The target was a MarR family transcriptional regulator from Pseudomonas.

Target sequence: MEAFFFGYQAFTAKADEMLERRGLSRVHQRIVFFIGRYPDLSVKELLDRLGVSKQALNMPLRQLTEMGLVQGVASPTDKRKRLLCLTPDGTSLEESLRREQVKLLQKAFAQAGEAAVDGWMAVNRALGDSRQA

Starting antibody Fv, numbered sequentially along each chain: VH: DVQLQESGPSLVKPSQTLSLTCSVTGDSDDTAFSSWIRKFPGNRLEYMGYVLSDGRAYYNPSLKSRISITRDTSKNQYYLDLNSVTTEDTATYYCANIALDYWGQGTLVTVSA VL: DIVLTQSPATLSVTPGNSVSLSCRASQSVGNQLHWYQQKSHESPRLLIKYIKTLLSGIPSRFSGSGSGTDFTLSINSVETEDFGMYFCQQWEGYNATFGGGTKLEIK

Predicted complex (target, then binder):
Amino acid sequence: MEAFFFGYQAFTAKADEMLERRGLSRVHQRIVFFIGRYPDLSVKELLDRLGVSKQALNMPLRQLTEMGLVQGVASPTDKRKRLLCLTPDGTSLEESLRREQVKLLQKAFAQAGEAAVDGWMAVNRALGDSRQA
Amino acid sequence: DVQLQESGPSLVKPSQTLSLTCSVTGDSDDTAFSSWIRKFPGNRLEYMGYVLSDGRAYYNPSLKSRISITRDTSKNQYYLDLNSVTTEDTATYYCANIALDYWGQGTLVTVSA
Amino acid sequence: DIVLTQSPATLSVTPGNSVSLSCRASQSVGNQLHWYQQKSHESPRLLIKYIKTLLSGIPSRFSGSGSGTDFTLSINSVETEDFGMYFCQQWEGYNATFGGGTKLEIK
């Protein structure tokens, strides 16, 4: 239990610092991650992936839009539907955050070795599957 | 500090592929430096597209059938390939970061028989 | 396609005077309107993001304004280093377009 807690703190520490400099939090990071990962994402699809209420999403999404990090564009197939995309600044932020977390993981993987990485993946898959039960 | 430098041929024949390289120095590999823009004679600027760190690329629809933008993370380099060029592709080509606030110095490419 | 129309095409001014450069969009661009300067034999330089936010190191004599489809770059008391081309630019999703430019030249 302690190892999981301290691993999580290490994994998030640099990203949290980067977000705090911009007045943002982990919820904003999750939003930009999913918008960047899944092109042509609607607000409804974003809610489904985040697993949060519309009320919990509205303010963070509006903040990101006002800061110029996220943009809503009209769907080419349905002009009444708004699709979400990252602006260039939003893309730069998301990639910078993800790069720092990837660097940390790569260093830990090199230190721990291949067998430990396989075990870590298996444990995380098991945890993820139990969440979807 | 970061610097971007375009390199490649200054003369390309019609129907050939125009291939340019953007080399990034100063910072480590940063996917923000993966955009291409060109400036035609007469001062018209055209955004061409960019590539993400995971290899996904987004292109100007007018070029989508002819363009490829790729990267080599180990060399900190970004590549533009433009197929089937004509004299109308004569322009100064720039690489830049995605937000377009860092630009290379540009390289003039002439398409001529 | 969003078209950005800049006017005038050329603007002649005596240093010390103030000018305004116009950029008109064919449809609303939200806050994704940006301004660039390009001097002879130089690469474009981003001056203003998000209509009115000056980048670090840009002189305060530059300002941006507007909303919807009509935008203005203003230069208060033009200096000799300000002559050159000025472009507006917008983002729509993953693509960008530039205006045709305004040449600012000495009168």

All structures and binding effects below are computational predictions, and none was tested experimentally.

Round 1 combined VH F33S, VH Y58R and VL Y50N. VH Phe33 had no steady contact, VH Tyr58 grazed target Pro39, and VL Tyr50 hydrogen-bonded to target Asp89 and the Gly68 backbone. The modelled interaction got stronger, and this became the baseline. VH Ser33 in CDR-H1 gained a hydrogen bond to target Glu95, which may have outweighed the bonds lost at VL Asn50. VH Arg58 remained peripheral.

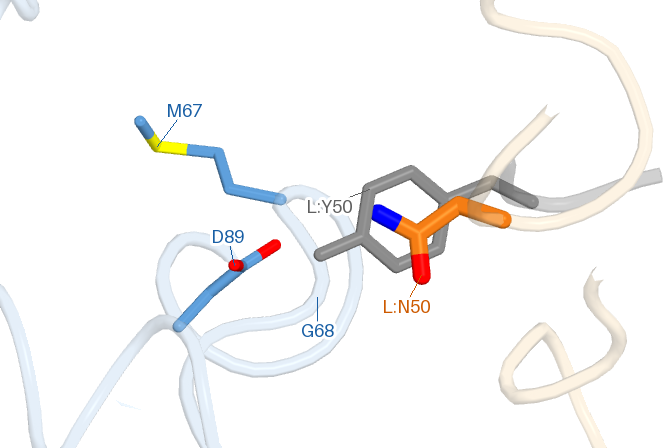
VL Y50N near target Met67, Gly68 and Asp89, with the old side chain gray, the new one orange and target residues blue. Dashes in these pictures mark polar contacts in a single prediction; the description keeps to bonds found in a majority of the models.

Round 2 introduced VH A99S and VL E92S. The alanine, in CDR-H3, barely reached target Pro88 and Asp89, while the glutamate brushed target Gln71 and Val73. Predicted binding improved, and both mutations were kept. VH Ser99 hydrogen-bonded to target Asp89, the likeliest source of the gain, since contacts at VL position 92 stayed marginal.

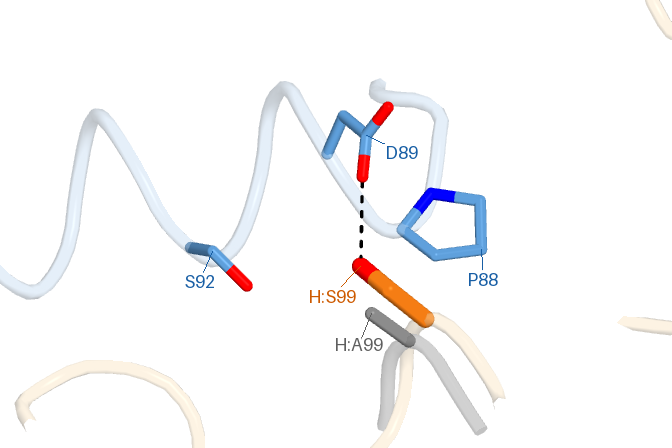
VH A99S beside target Pro88, Asp89 and Ser92.

In round 3, VH S53K and S99W replaced the serines bonded to target Glu95 and Asp89, respectively. The calculation strongly disfavored the pair. VH Trp99 still bonded to target Asp89, but VH Lys53 lost its side-chain bond and lay against the like-charged target Arg99. The pose shifted, and the salt bridge from VH Asp29 to that arginine broke. Repulsion and bulk may both have contributed.

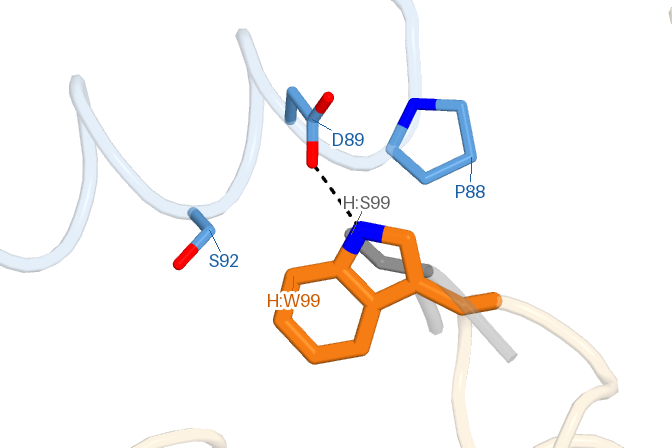
VH S99W with target Pro88, Asp89 and Ser92.

Round 4 paired VH S99I, removing the hydroxyl bonded to target Asp89, with VL G93A, at a CDR-L3 glycine whose backbone bonded to target Gln71. Predicted binding was essentially unchanged, and the baseline stood. VL Ala93 preserved the backbone bond, while VH Ile99 packed against target Pro88 and Ser92, perhaps compensating for its lost polar contact.

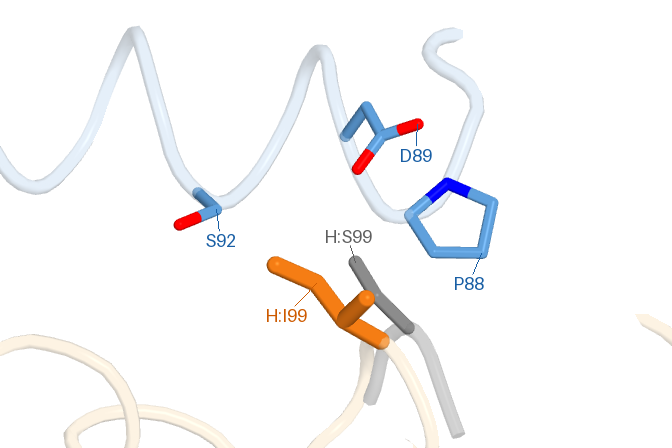
VH S99I next to target Pro88, Asp89 and Ser92.

Round 5 made VH I98G, VH S99F and VL G93N. The original residues respectively rested on target Pro88 and Thr91, bonded to Asp89 and bonded to Gln71. The modelled interaction became far weaker. No binding arrangement could be placed reliably, so contacts offered no explanation, although stripping one CDR-H3 side chain while enlarging its neighbor could have disrupted the loop's fit.

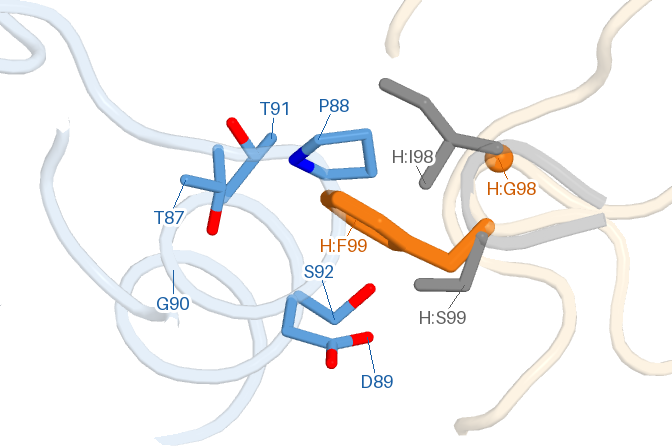
VH S99F and I98G, laid onto the earlier design's pose, near target Thr87 through Ser92.

Round 6 tested VH R58F, where arginine skimmed target Pro39, and VL G93V, at the backbone link to target Gln71. Predicted binding was reduced. VH Phe58 found no steady partner, and VL Val93 packed against target Val73 and Cys85 but lost the backbone bond. The added nonpolar contact was apparently insufficient compensation.

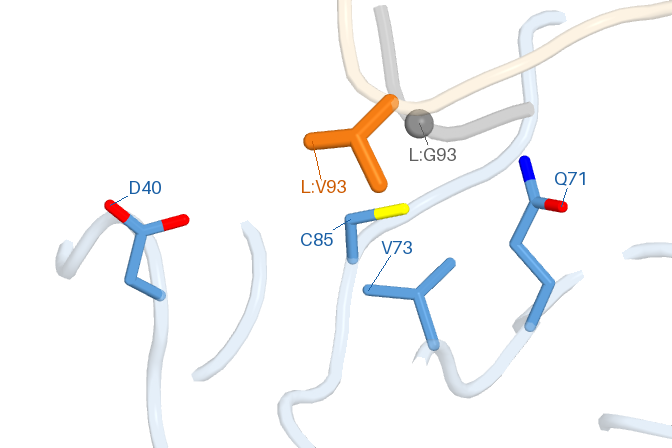
VL G93V among target Asp40, Gln71, Val73 and Cys85.

Round 7 brought together VH S33K, VH S53R and VL G93D. Both serines had bonded to target Glu95, and the glycine to target Gln71. This set was disfavored by the calculation. VH Lys33 formed a salt bridge with target Glu95, but VH Arg53 pressed against target Arg99, and VL Asp93 lost the backbone bond. Positive charge may suit this helix poorly because its glutamate has arginines close by.

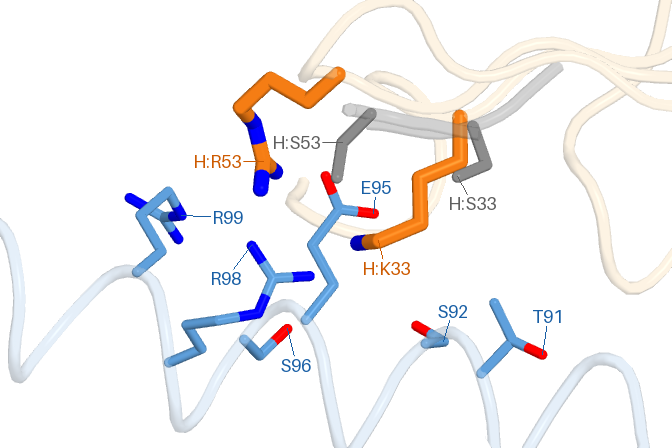
VH S53R and S33K facing target Ser92, Glu95, Arg98 and Arg99.

Round 8 comprised VH R56L, VL V29H and VL G93F. VH Arg56 had bonded to the target Gly36 backbone, VL Val29 had brushed target Gln71, and VL Gly93 had bonded to it. Predicted binding fell sharply. VH Leu56 lost contact, VL His29 stayed marginal, and VL Phe93 traded its bond for packing on target Val73, Pro76 and Leu83. VL Asn31 also let go of the target Thr65 and Glu66 backbone. Losing these scattered polar anchors probably explained the decline.

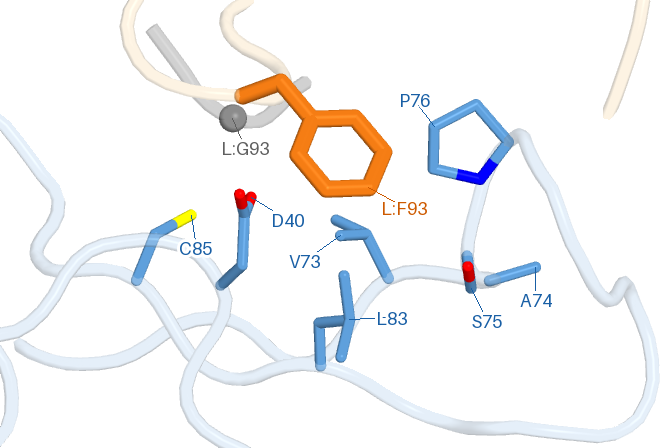
VL G93F near target Val73, Pro76, Leu83 and Cys85.

In round 9, VH S53N altered the serine bonded to target Glu95, and VH I98V shortened the side chain lying on target Pro88 and Thr91. The modelled interaction got weaker. VH Asn53 retained only its backbone bond, and VH Val98 scarcely reached the target. Both sites thus lost packing, and either could have been responsible.

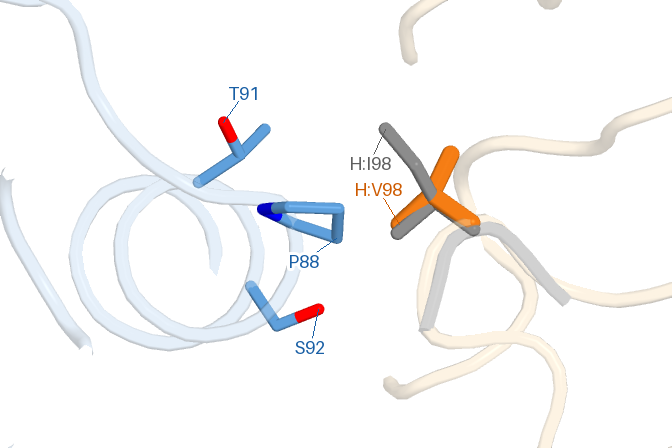
VH I98V opposite target Pro88, Thr91 and Ser92.

Round 10 applied VH S53L and VL G93I to the residues bonded to target Glu95 and Gln71, respectively. The calculation showed no clear preference, so neither was kept. VH Leu53 retained the backbone bond and packing on target Glu95, suggesting that the serine hydroxyl was dispensable. VL Ile93, unlike valine, kept its backbone bond while packing on target Val73, so branching alone did not prevent that bond.

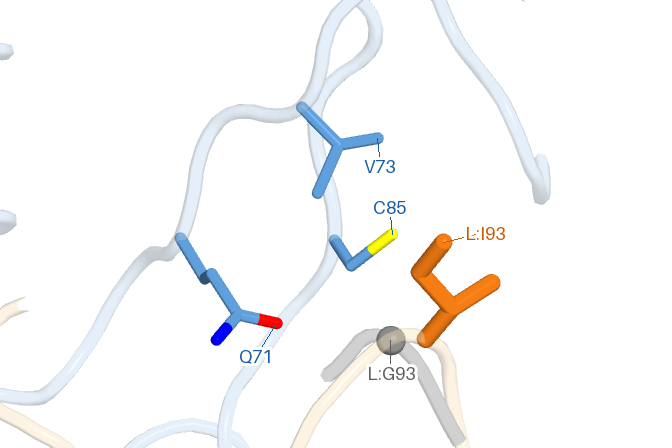
VL G93I with target Gln71, Val73 and Cys85.

Round 11 combined VH A32S, S33K and I98V. The alanine had grazed target Glu95, the serine had bonded to it, and the isoleucine had covered target Pro88 and Thr91. Predicted binding declined. VH Ser32 gained a bond to target Arg99, and VH Lys33 again paired with target Glu95, but now lay near that arginine. VH Val98 lost target Thr91. Repulsion and reduced packing plausibly outweighed the new bonds.

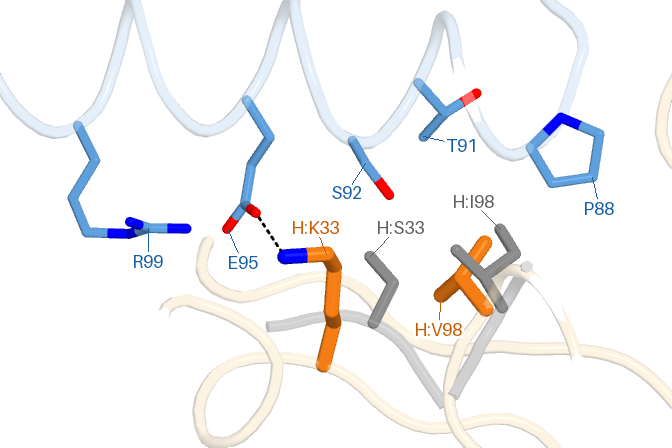
VH S33K and I98V near target Pro88, Thr91, Glu95 and Arg99.

Round 12 introduced VH L52E, VH S53T and VL K49Q. In CDR-H2, the leucine lightly touched target Thr91 and Glu95, and the serine bonded to Glu95; the framework lysine formed a salt bridge with target Asp89. A weaker modelled interaction resulted. VH Thr53 reproduced the serine's contacts, so the likelier causes were VH Glu52 approaching the like-charged target Glu95 and VL Gln49 reducing the salt bridge to a hydrogen bond.

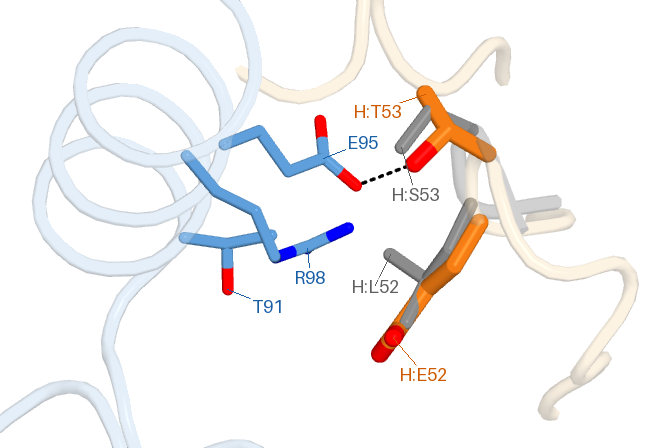
VH S53T and L52E beside target Thr91, Glu95 and Arg98.

Round 13 made the reversion VH R58Y alongside VL N95H. The arginine had only grazed target Pro39, and the asparagine had no steady contact. The calculation favored this pair, which became the baseline. Neither new side chain engaged the target appreciably, but VH Ala32 now packed on target Glu95 and VH Arg56 gained a bond to the target Arg37 backbone. Any benefit was probably indirect and could not be assigned to either mutation.

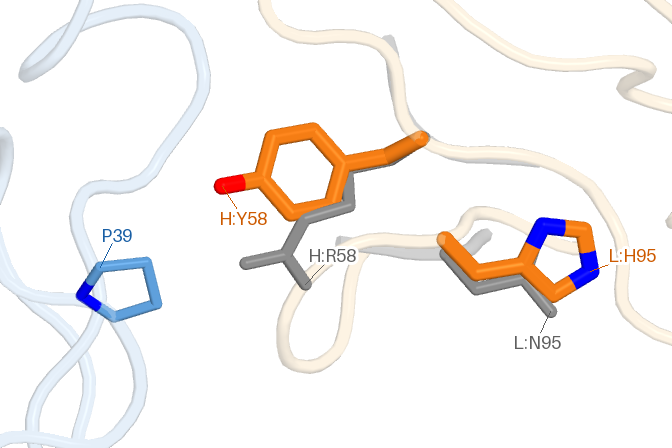
VH R58Y and VL N95H, shown with target Pro39.

Round 14 joined VH S33F, reverting the serine bonded to target Glu95, with VL W91Y. The tryptophan had packed on target Pro88 and bonded through its backbone to target Gln71. Predicted binding was greatly reduced. VL Tyr91 kept only the packing, and VH Phe33 made no steady contact. VH Ala32 and Ser53 stopped packing on target Glu95, and VH Asp29 lost its salt bridge, suggesting a broadly loosened hold on the helix.

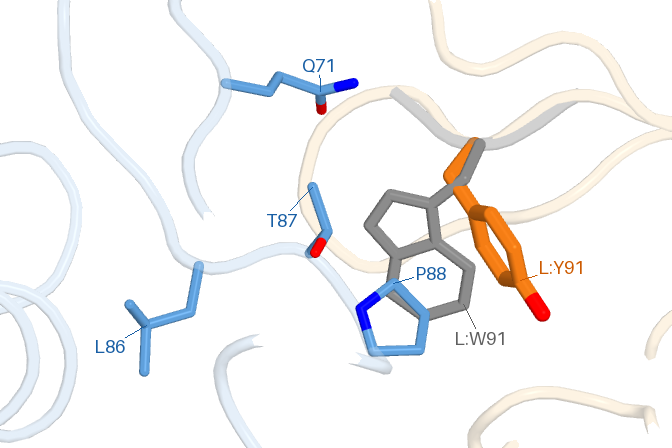
VL W91Y near target Gln71, Leu86, Thr87 and Pro88.

In round 15, VL W91Y, at the residue contacting target Gln71 and Pro88, accompanied VH S99A, at the serine bonded to target Asp89. The modelled interaction weakened. VL Tyr91 kept both contacts this time, whereas VH Ala99 lost the hydrogen bond, and VH Arg56 released target Arg37. This supported a role for the serine, as in round 2, without excluding a cost from tyrosine.

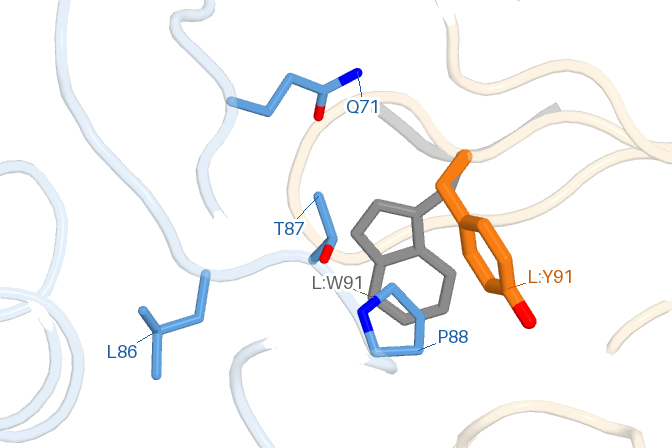
VL W91Y with target Gln71, Thr87 and Pro88.

Round 16 placed charges at the residues bonded to target Glu95 and Gln71, through VH S53D and VL G93R. Predicted binding stayed about level, and the baseline was retained. VH Asp53 formed a salt bridge with target Arg98 but lost its bonds to the like-charged Glu95. VL Arg93 kept its backbone bond, paired with target Asp40 and packed on Val73, Pro76 and Cys85. Gains and losses may have cancelled.

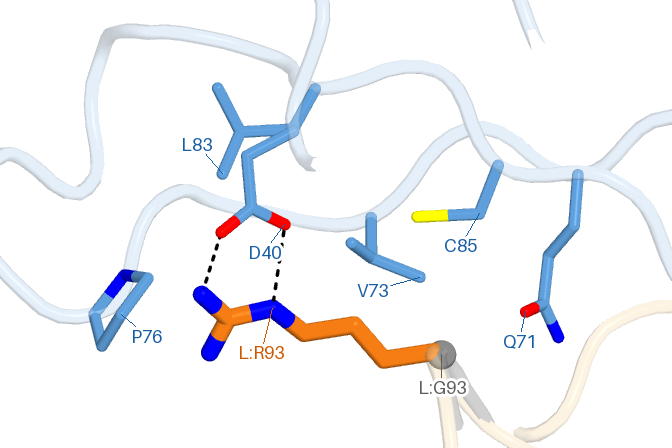
VL G93R among target Asp40, Gln71, Val73, Pro76 and Cys85.

The best design came from round 13, with predicted binding far stronger than at the start and a confidently modelled interface. It carried VH F33S and A99S, and VL Y50N, E92S and N95H.

Final sequence: VH: DVQLQESGPSLVKPSQTLSLTCSVTGDSDDTASSSWIRKFPGNRLEYMGYVLSDGRAYYNPSLKSRISITRDTSKNQYYLDLNSVTTEDTATYYCANISLDYWGQGTLVTVSA VL: DIVLTQSPATLSVTPGNSVSLSCRASQSVGNQLHWYQQKSHESPRLLIKNIKTLLSGIPSRFSGSGSGTDFTLSINSVETEDFGMYFCQQWSGYHATFGGGTKLEIK

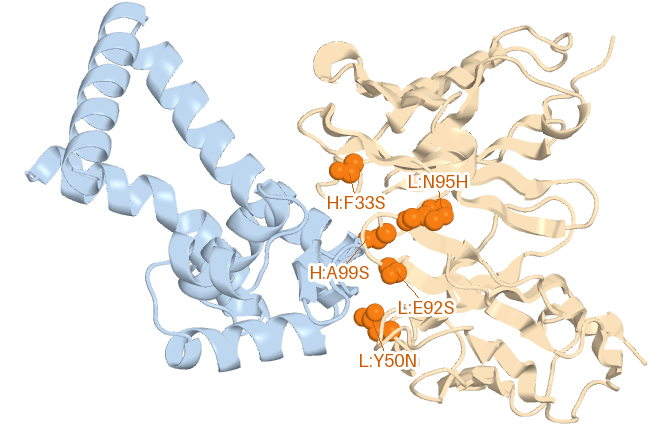
The final complex, with the target pale blue, the binder pale orange and side chains differing from the start as orange spheres.

On the target helix bearing Glu95 and Arg99, the predictions favored a small hydrogen-bonding serine at VH position 33 and a salt bridge from VH Asp29. Serine also suited VH position 53, where leucine and aspartate were tolerated in combination with other mutations. Around target Pro88 and Asp89, they favored nonpolar packing from VH Ile98 and VL Trp91, a hydroxyl from VH Ser99 and a positive charge from VL Lys49. VH Arg56 and VL Asn31 supplied polar anchors to the target backbone. At VL position 93, size seemed less important than the backbone bond to target Gln71: variants that kept it held level, and those that lost it fared worse.

Although the mutations were never tested singly, the predictions argued against positive charge at VH positions 33 and 53, acid at VH position 52, a shorter side chain at VH position 98, large aromatics at VH position 99 and tyrosine at VL position 91.